Engineer: The target is an (S)-ureidoglycine aminohydrolase cupin domain-containing protein from Pseudonocardia: MSQLLGNAFSAELDWKPKTPTLRTGARYLDSLTADTAVDVWGAEVGEYEGVTADEIFVVLEGKAEVTFHRTGETIVIGPGDIVRLFAGDTDTWRTIETIRKVSFYVPPVESGS

The starting antibody Fv is: VH: QVQLVQSGAEVKKPGSSVKVSCKASGGTSSIKSVSWVRQAPGQGLEWMGWIFLDDGYANYAQKFQGRVIITADESSNTAYMELNSLKSEDTAVYYCAKNSLLATSPRPGDGAITLDIWGQGTMVTVSS VL: DIVLTQTPLSLPVSLGDQASISCRSSQSLVDEYDFNFLHWYLQKPGQSPKLLIYKASNRFSGVPDRFSGSGSGTDFTLKISRVEAEDLGVYFCSQSLYEFSYTFGAGTKLELK

The predicted pose of the binder on its target:
Amino acid sequence: MSQLLGNAFSAELDWKPKTPTLRTGARYLDSLTADTAVDVWGAEVGEYEGVTADEIFVVLEGKAEVTFHRTGETIVIGPGDIVRLFAGDTDTWRTIETIRKVSFYVPPVESGS
Amino acid sequence: QVQLVQSGAEVKKPGSSVKVSCKASGGTSSIKSVSWVRQAPGQGLEWMGWIFLDDGYANYAQKFQGRVIITADESSNTAYMELNSLKSEDTAVYYCAKNSLLATSPRPGDGAITLDIWGQGTMVTVSS
Amino acid sequence: DIVLTQTPLSLPVSLGDQASISCRSSQSLVDEYDFNFLHWYLQKPGQSPKLLIYKASNRFSGVPDRFSGSGSGTDFTLKISRVEAEDLGVYFCSQSLYEFSYTFGAGTKLELK
């Protein structure tokens, strides 16, 4: 297969309902190793809650507020922002403008014991 | 190995409250989060909410908001579920269960929250 | 809330029979990555529920291979190839598509004729 996996700005997403009133979309690009993967993801305007994965993402388009439940921190994200998520945490997304992001799924942070 | 051990059966009057405990023991790893699920006699299962044991962050099913309080004591690896303003229809077995994110690959979206380890259940009877 | 409808509610069998239990969801349980968030539990008489199948078709650790799950979207099936005495009890389907709104089917009682 080509070493070019795709174009994160133009990848066609497979949009499906996430709640009765909003859709999320994804385009899985490849599994880089047993512990890593890359996709392009999108979310329509609206609000939903979810469980996070071990992930680093870069926002390409759109605007959202993300509230991390365990800390109470809310960040506002837009194009160019880079965010780290940790598996098993939870957050709330309030998407203000339709989001497009590229995501890299990574190995869990190694615990000291 | 890892076990969830719950407090004993309780008989309560309508209008009162009940607090059920759920202690994690037997394993080398801390259980990260626990759900509470109830089952009325001859009925199905009903999810009530969950809690992270380390910081006590909890969330509740809409049906139970305002009546249920879920708390945790990290030092003893124990979760608690308190249900207020009891009615006869709250008569049920109350279970705690470990939340587990089960996945088979690193592929995005592969992980799913399931309830893989259950406590033995606590019968709560509400009668006048 | 997502409603799960199980059929039949009672399934009388003889030992050694094949058994088939249906679970129908009020909305699709497929996410943007084509994974189905439908799970199966068995509650034997006098016991707590135990996880059997997760994500429609994956057997949980220690579950015998006579149990199989299939289906996608809104229609799911649990099959037992040869019913044994230890398989008697109530089978529940469950969904975890949306965080904080997990639901269960009403159950199917597998019992001797």

Where do they meet?

Analyst: All structures and binding effects here are computed predictions, not measurements. H: and L: mark the binder's heavy and light chains, each numbered sequentially; target residues have no prefix.

The site is mostly strands. CDR-H2 meets H69, R70 and T90, while CDR-H3 lies against Y28 and the stretch around D35. CDR-L1 reaches K16, D39, W41 and Y105, and CDR-L3 sits by K18 and E49.

Engineer: I need something at least as good as the start. Does Y to M at position H:57, with R to L at H:107 and Y to V at L:98, clear that bar?

Analyst: No, it is predicted to fall short. H:Y57 hydrogen-bonds to H69, H:R107 rests against Y28, and L:Y98 hydrogen-bonds to the backbone of K18 and T19. Nonpolar replacements probably sacrifice those bonds, but the mutant cannot be placed reliably.

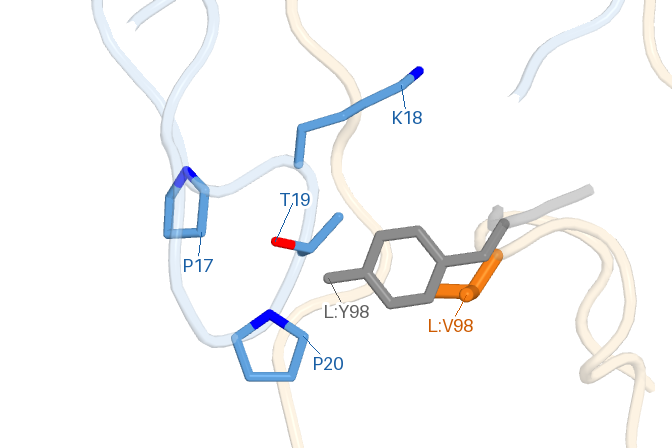
Y to V at L:98, overlaid on the earlier pose near K18 and T19, with the old side chain gray, the new orange and the target blue. Here and below, any dashes link polar atoms that lie close in one sampled model; the description keeps to bonds found in a majority of the models.

Engineer: Characterise the effect of Y to F at position H:57, P to A at H:108 and Y to L at L:33.

Analyst: Very unfavourable: predicted binding suffers greatly. H:P108 nestles among Y28, A37, D39 and Y105, and L:Y33 hydrogen-bonds to D39 and Y105. Removing the proline ring and both tyrosine hydroxyls plausibly costs packing and polar bonds, though the new arrangement is uncertain.

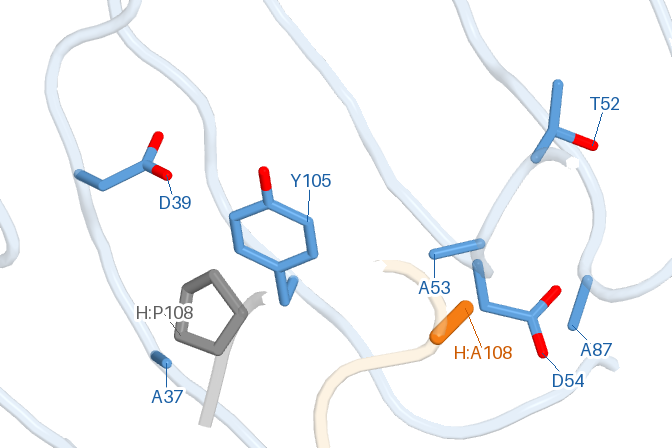
P to A at H:108, overlaid on the earlier pose near A37, D39 and Y105.

Engineer: With F to Q at position H:52, Y to T at H:57 and P to N at H:106, is the mutant a weaker or stronger partner?

Analyst: Weaker, the prediction suggests. The original aromatic rings cover R70, T90 and H69, and the proline meets A34 and D35. Polar replacements may pack less well, but no dependable pose shows which change matters.

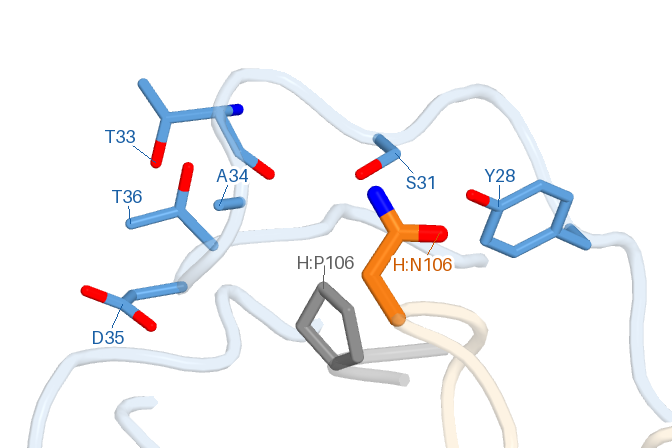
P to N at H:106, overlaid on the earlier pose near A34 and D35.

Engineer: If F to L at position H:52 and G to F at H:109 were made, would binding suffer?

Analyst: Yes, it is expected to. H:52 gives up the ring that lies against R70 and T90, while H:109 gains bulk where glycine has no stable contact. The mutant's placement is unresolved, and so is the cause.

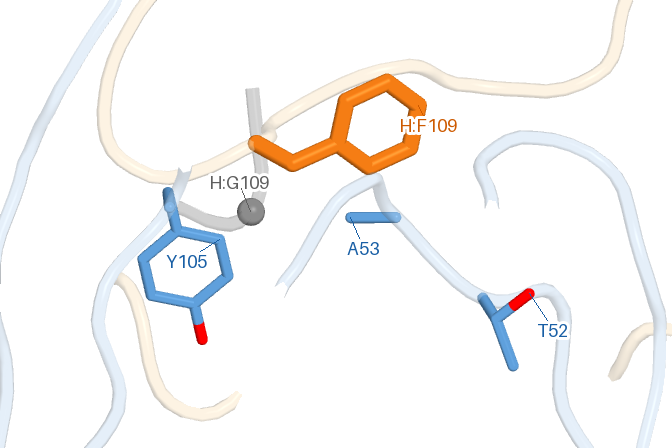
G to F at H:109, overlaid on the earlier pose near T52, A53 and Y105.

Engineer: Does N to D at position H:59, with R to K at H:107, at least match the start?

Analyst: No, its computed binding falls short. H:N59 grazes E49, so aspartate might repel that acid, and lysine lacks arginine's flat group to lay against Y28. Without a trustworthy pose, both remain inferences.

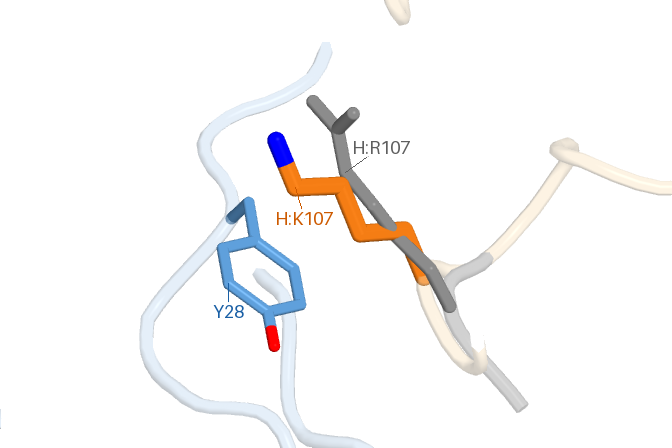
R to K at H:107, beside Y28.

Engineer: What is the effect of G to F at position H:109, L to F at L:97 and E to L at L:99?

Analyst: Very favourable: predicted binding improves greatly, and all three carry forward in the best design so far. L:L99 keeps glutamate's packing against E49 and G50 and adds T90. It loses a hydrogen bond to the V51 backbone, but removing a negative charge beside E49 may outweigh that.

H:F109 now meets A53, and nearby H:P106 gains a backbone hydrogen bond to S31. L:F97 only brushes P17 and K18. No change earns sole credit, and H:F109 also appears in an earlier losing mutant.

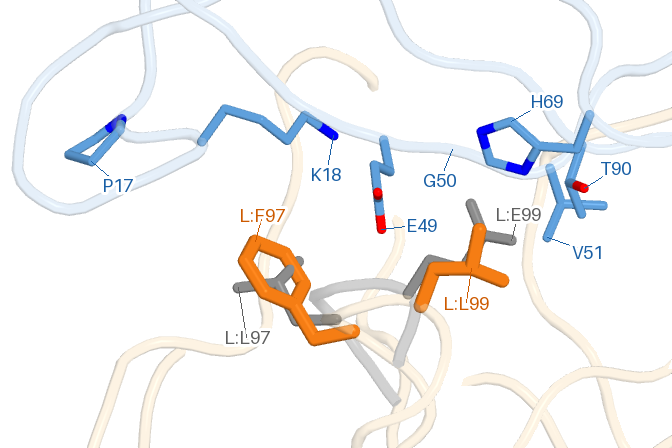
E to L at L:99 and L to F at L:97, with P17, K18, E49, G50 and T90.

Engineer: Do F to D at position H:52 and D to S at H:54 make a weaker or stronger partner than that design?

Analyst: Apparently neither, by prediction, so they are not kept. H:52 trades packing against R70 and G88 for a like charge near D89, and H:54 loses its salt bridge to R70. The contacts don't explain this tolerance, but neither original residue seems indispensable.

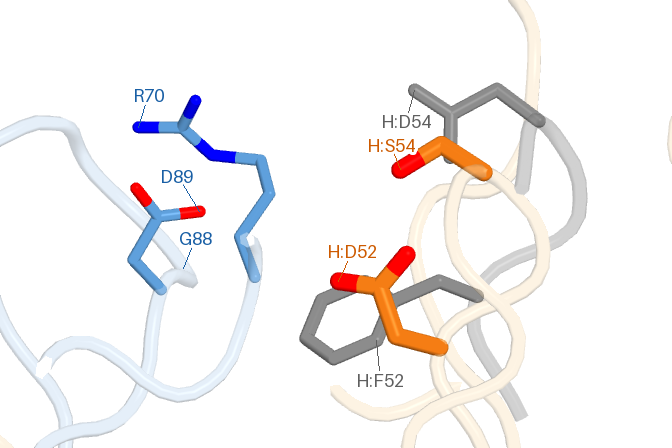
F to D at H:52 and D to S at H:54, with R70, G88 and D89.

Engineer: Would binding suffer with D to E at position H:54 and G to V at H:111?

Analyst: Yes, modelled binding drops. The longer acid loses the R70 salt bridge, and valine presses against V51, which glycine only skims. Since the previous mutant tolerates losing that bridge, the cost may involve glycine's flexibility instead.

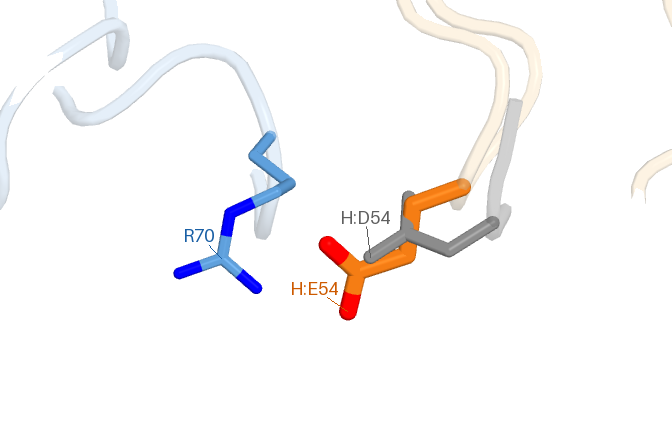
D to E at H:54, beside R70.

Engineer: The bar is the best design so far. Does Y to V at position L:33, with L to S at L:99 and F to A at L:100, clear it?

Analyst: No, it is predicted to fall far short. L:V33 loses tyrosine's hydrogen bonds to D39 and Y105 and its contact with W41. The smaller L:S99 and L:A100 let go of E49, G50, H69 and T90. H:R107 picks up D39 and Y105, apparently without making up the loss.

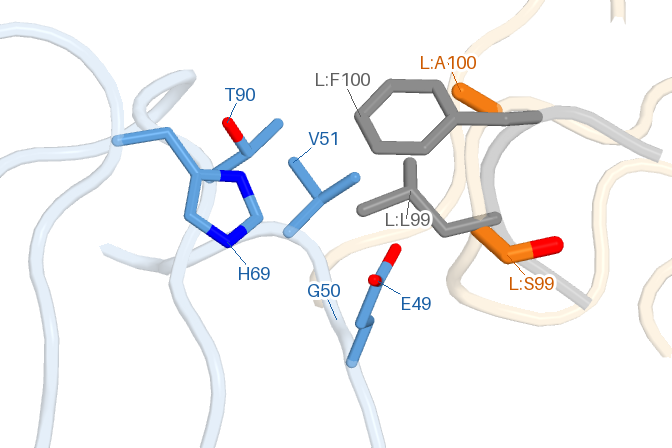
L to S at L:99 and F to A at L:100, with E49, G50, H69 and T90.

Engineer: Characterise D to E at position H:54 together with L to E at H:101.

Analyst: Strongly unfavourable for computed binding. Here H:E54 keeps the R70 salt bridge, but H:E101 loses leucine's contact with V51 and finds no steady partner. A charge probably suits that nonpolar spot poorly. The bond from H:P106 to S31 also disappears.

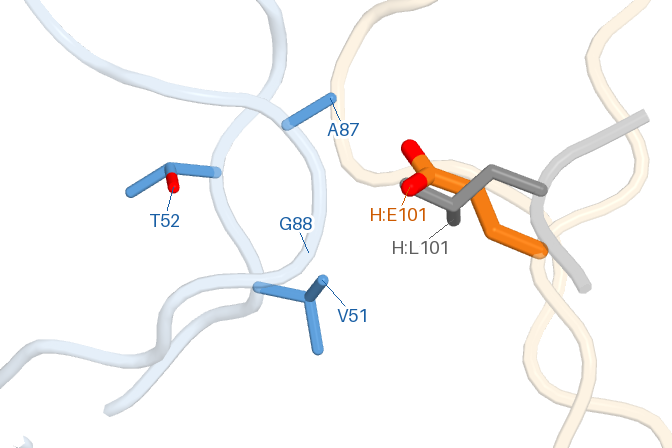
L to E at H:101, with V51, T52, A87 and G88.

Engineer: Is the mutant with D to L at position H:54, G to N at H:111 and E to I at L:32 weaker or stronger?

Analyst: Much weaker in the prediction. L:E32 forms a salt bridge with K18 and hydrogen bonds with T24 and W41, whereas isoleucine offers only packing. H:N111 makes no lasting contact. The binder also shifts, and both H:54 and H:D55 lose their bridges to R70, so the damage may be spread out.

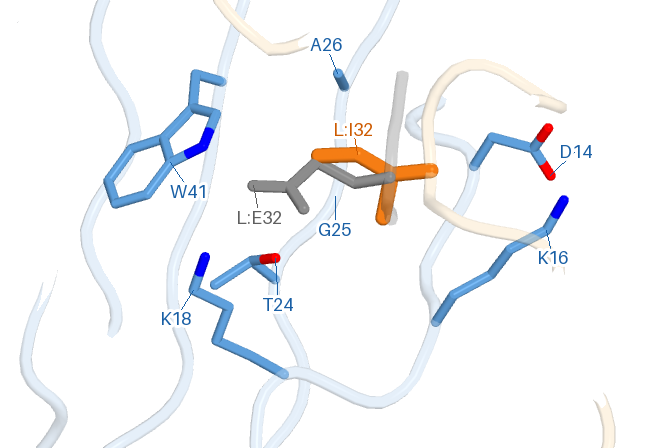
E to I at L:32, with K16, K18, T24 and W41.

Engineer: If K to D at position H:32, D to E at H:54 and Y to P at L:33 were made, would binding suffer?

Analyst: Yes, a severe loss is predicted. H:K32 bridges to D89 and hydrogen-bonds to the A87 backbone, so reversing its charge could turn attraction into repulsion. Proline cannot reproduce tyrosine's bonds to D39 and Y105. No reliable structure confirms either explanation.

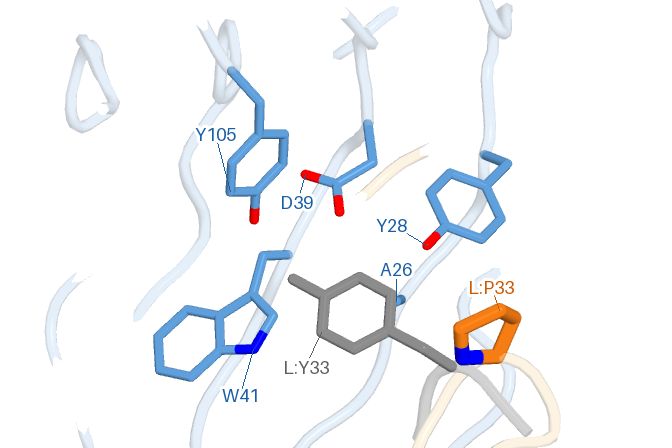
Y to P at L:33, with A26, D39, W41 and Y105.

Engineer: Does D to S at position H:55, with L to V at H:101, at least equal the best design so far?

Analyst: Yes, it is predicted to surpass it, and both changes carry forward. H:S55 exchanges a salt bridge with R70 for packing and a hydrogen bond to that residue's backbone. H:V101 contacts A87 where leucine contacts V51, and H:F52 regains T90. Smaller side chains may let these loops settle more snugly.

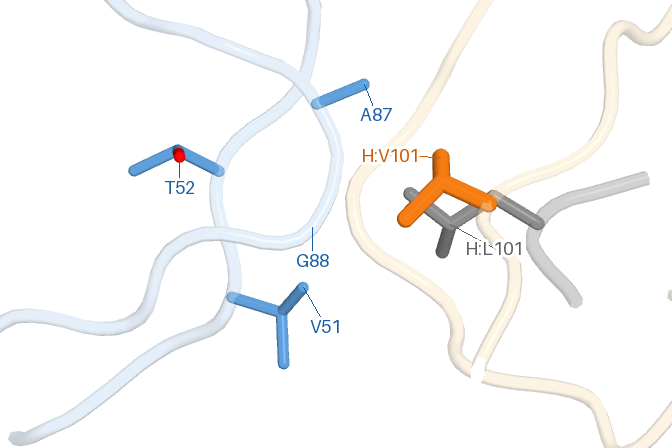
L to V at H:101, with V51, T52, A87 and G88.

Engineer: From there, characterise K to R at position H:32, F to I at H:52 and D to L at H:54.

Analyst: Very unfavourable: modelled binding falls sharply. Arginine keeps the charge yet loses lysine's bridge to D89, merely grazing A87. H:I52 scarcely reaches T90, where phenylalanine covers R70, D89 and T90. H:L54 touches R70 without a salt bridge. Earlier tolerance at H:52 and H:54 casts suspicion on H:32, without isolating it.

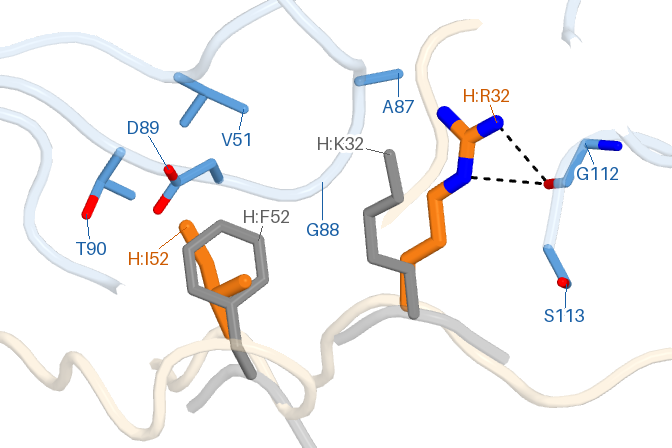
K to R at H:32 and F to I at H:52 near A87, D89 and T90, with the old binder overlaid on the new pose.

Engineer: Do F to L at position H:52, Y to V at H:57 and Y to F at L:33 give a weaker or stronger partner?

Analyst: Weaker, it appears from the prediction. L:F33 still lies against A26 and W41 but lacks the hydroxyl that bonds to D39 and Y105, a plausible cost. H:V57 retains H69, though H:L52 keeps only R70 and H:K32 loses its D89 bridge, which may also contribute.

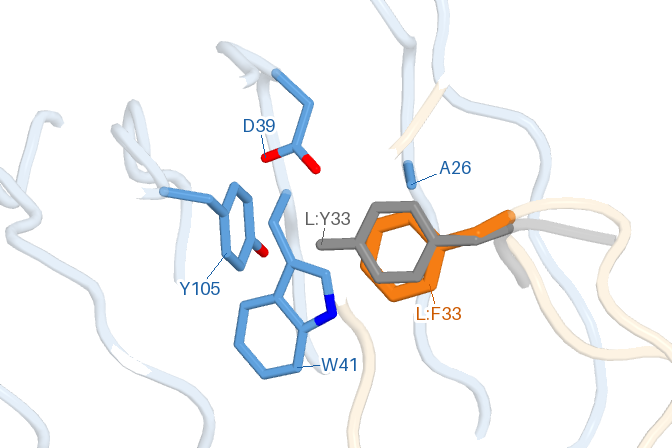
Y to F at L:33, with A26, D39, W41 and Y105.

Engineer: Would I to L at position H:113 and L to P at H:115 hurt binding?

Analyst: No, it is expected to hold steady, and neither change is kept. H:L113 preserves isoleucine's nonpolar contact with V51 and adds G88. H:115 has no stable target contact either way, which may explain its tolerance.

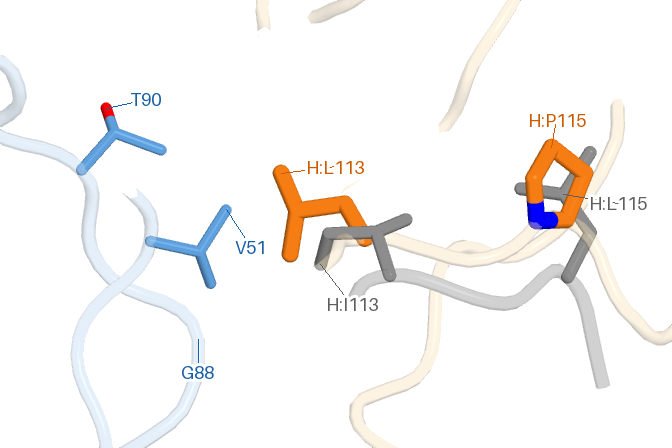
I to L at H:113 and L to P at H:115, with V51, G88 and T90.

Engineer: Is S to D at position H:55, with F to G at H:109 and L to V at L:99, at least as good as the best design so far?

Analyst: No, predicted binding falls short. Aspartate restores the R70 salt bridge at the expense of serine's backbone bond. H:109 only brushes A53 and Y105 before and after, and L:V99 keeps leucine's partners while adding V51. The loss fits a preference for H:S55, but the contacts don't settle it.

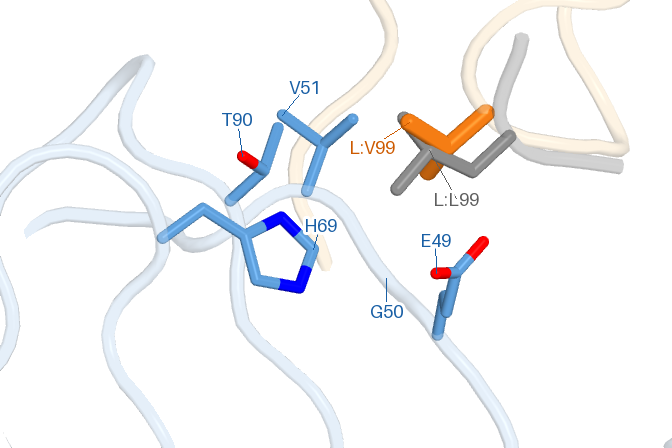
L to V at L:99, with E49, G50, V51 and T90.

Engineer: Which design is best overall?

Analyst: The one combining H:S55, H:V101, H:F109, L:F97 and L:L99, predicted to bind far better than the start, with a confidently modelled interface: VH: QVQLVQSGAEVKKPGSSVKVSCKASGGTSSIKSVSWVRQAPGQGLEWMGWIFLDSGYANYAQKFQGRVIITADESSNTAYMELNSLKSEDTAVYYCAKNSVLATSPRPFDGAITLDIWGQGTMVTVSS VL: DIVLTQTPLSLPVSLGDQASISCRSSQSLVDEYDFNFLHWYLQKPGQSPKLLIYKASNRFSGVPDRFSGSGSGTDFTLKISRVEAEDLGVYFCSQSFYLFSYTFGAGTKLELK

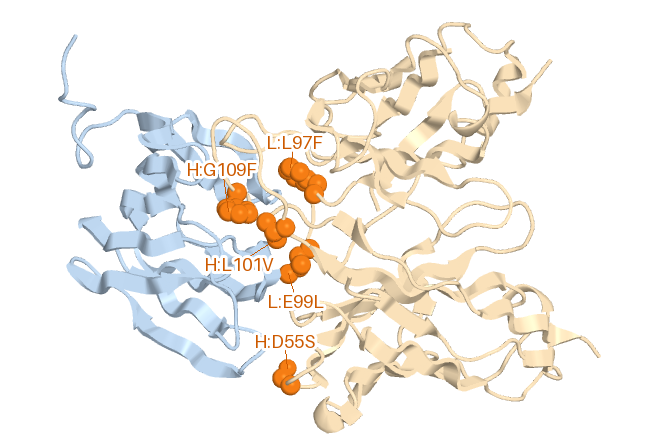
The final complex, with the target pale blue, the binder pale orange and side chains that differ from the start as orange spheres.

Engineer: What does this target want from a binder?

Analyst: The predictions favour precise polar partners in CDR-L1: glutamate at L:32 for K18, T24 and W41, and tyrosine at L:33 for D39 and Y105. On the heavy chain, they favour lysine at H:32 for D89 and serine at H:55 for the R70 backbone.

Nonpolar side chains supply the packing: L:L99 and L:F100 around E49 and T90, H:V101 against A87, isoleucine or leucine at H:113 against V51, and H:P108 against D35 and T36.

The predictions discourage acids beside E49 or at H:32 and H:101, replacing H:G111, and shrinking the light chain's aromatic contacts. Every mutant combines changes, so each preference for a single position is an inference.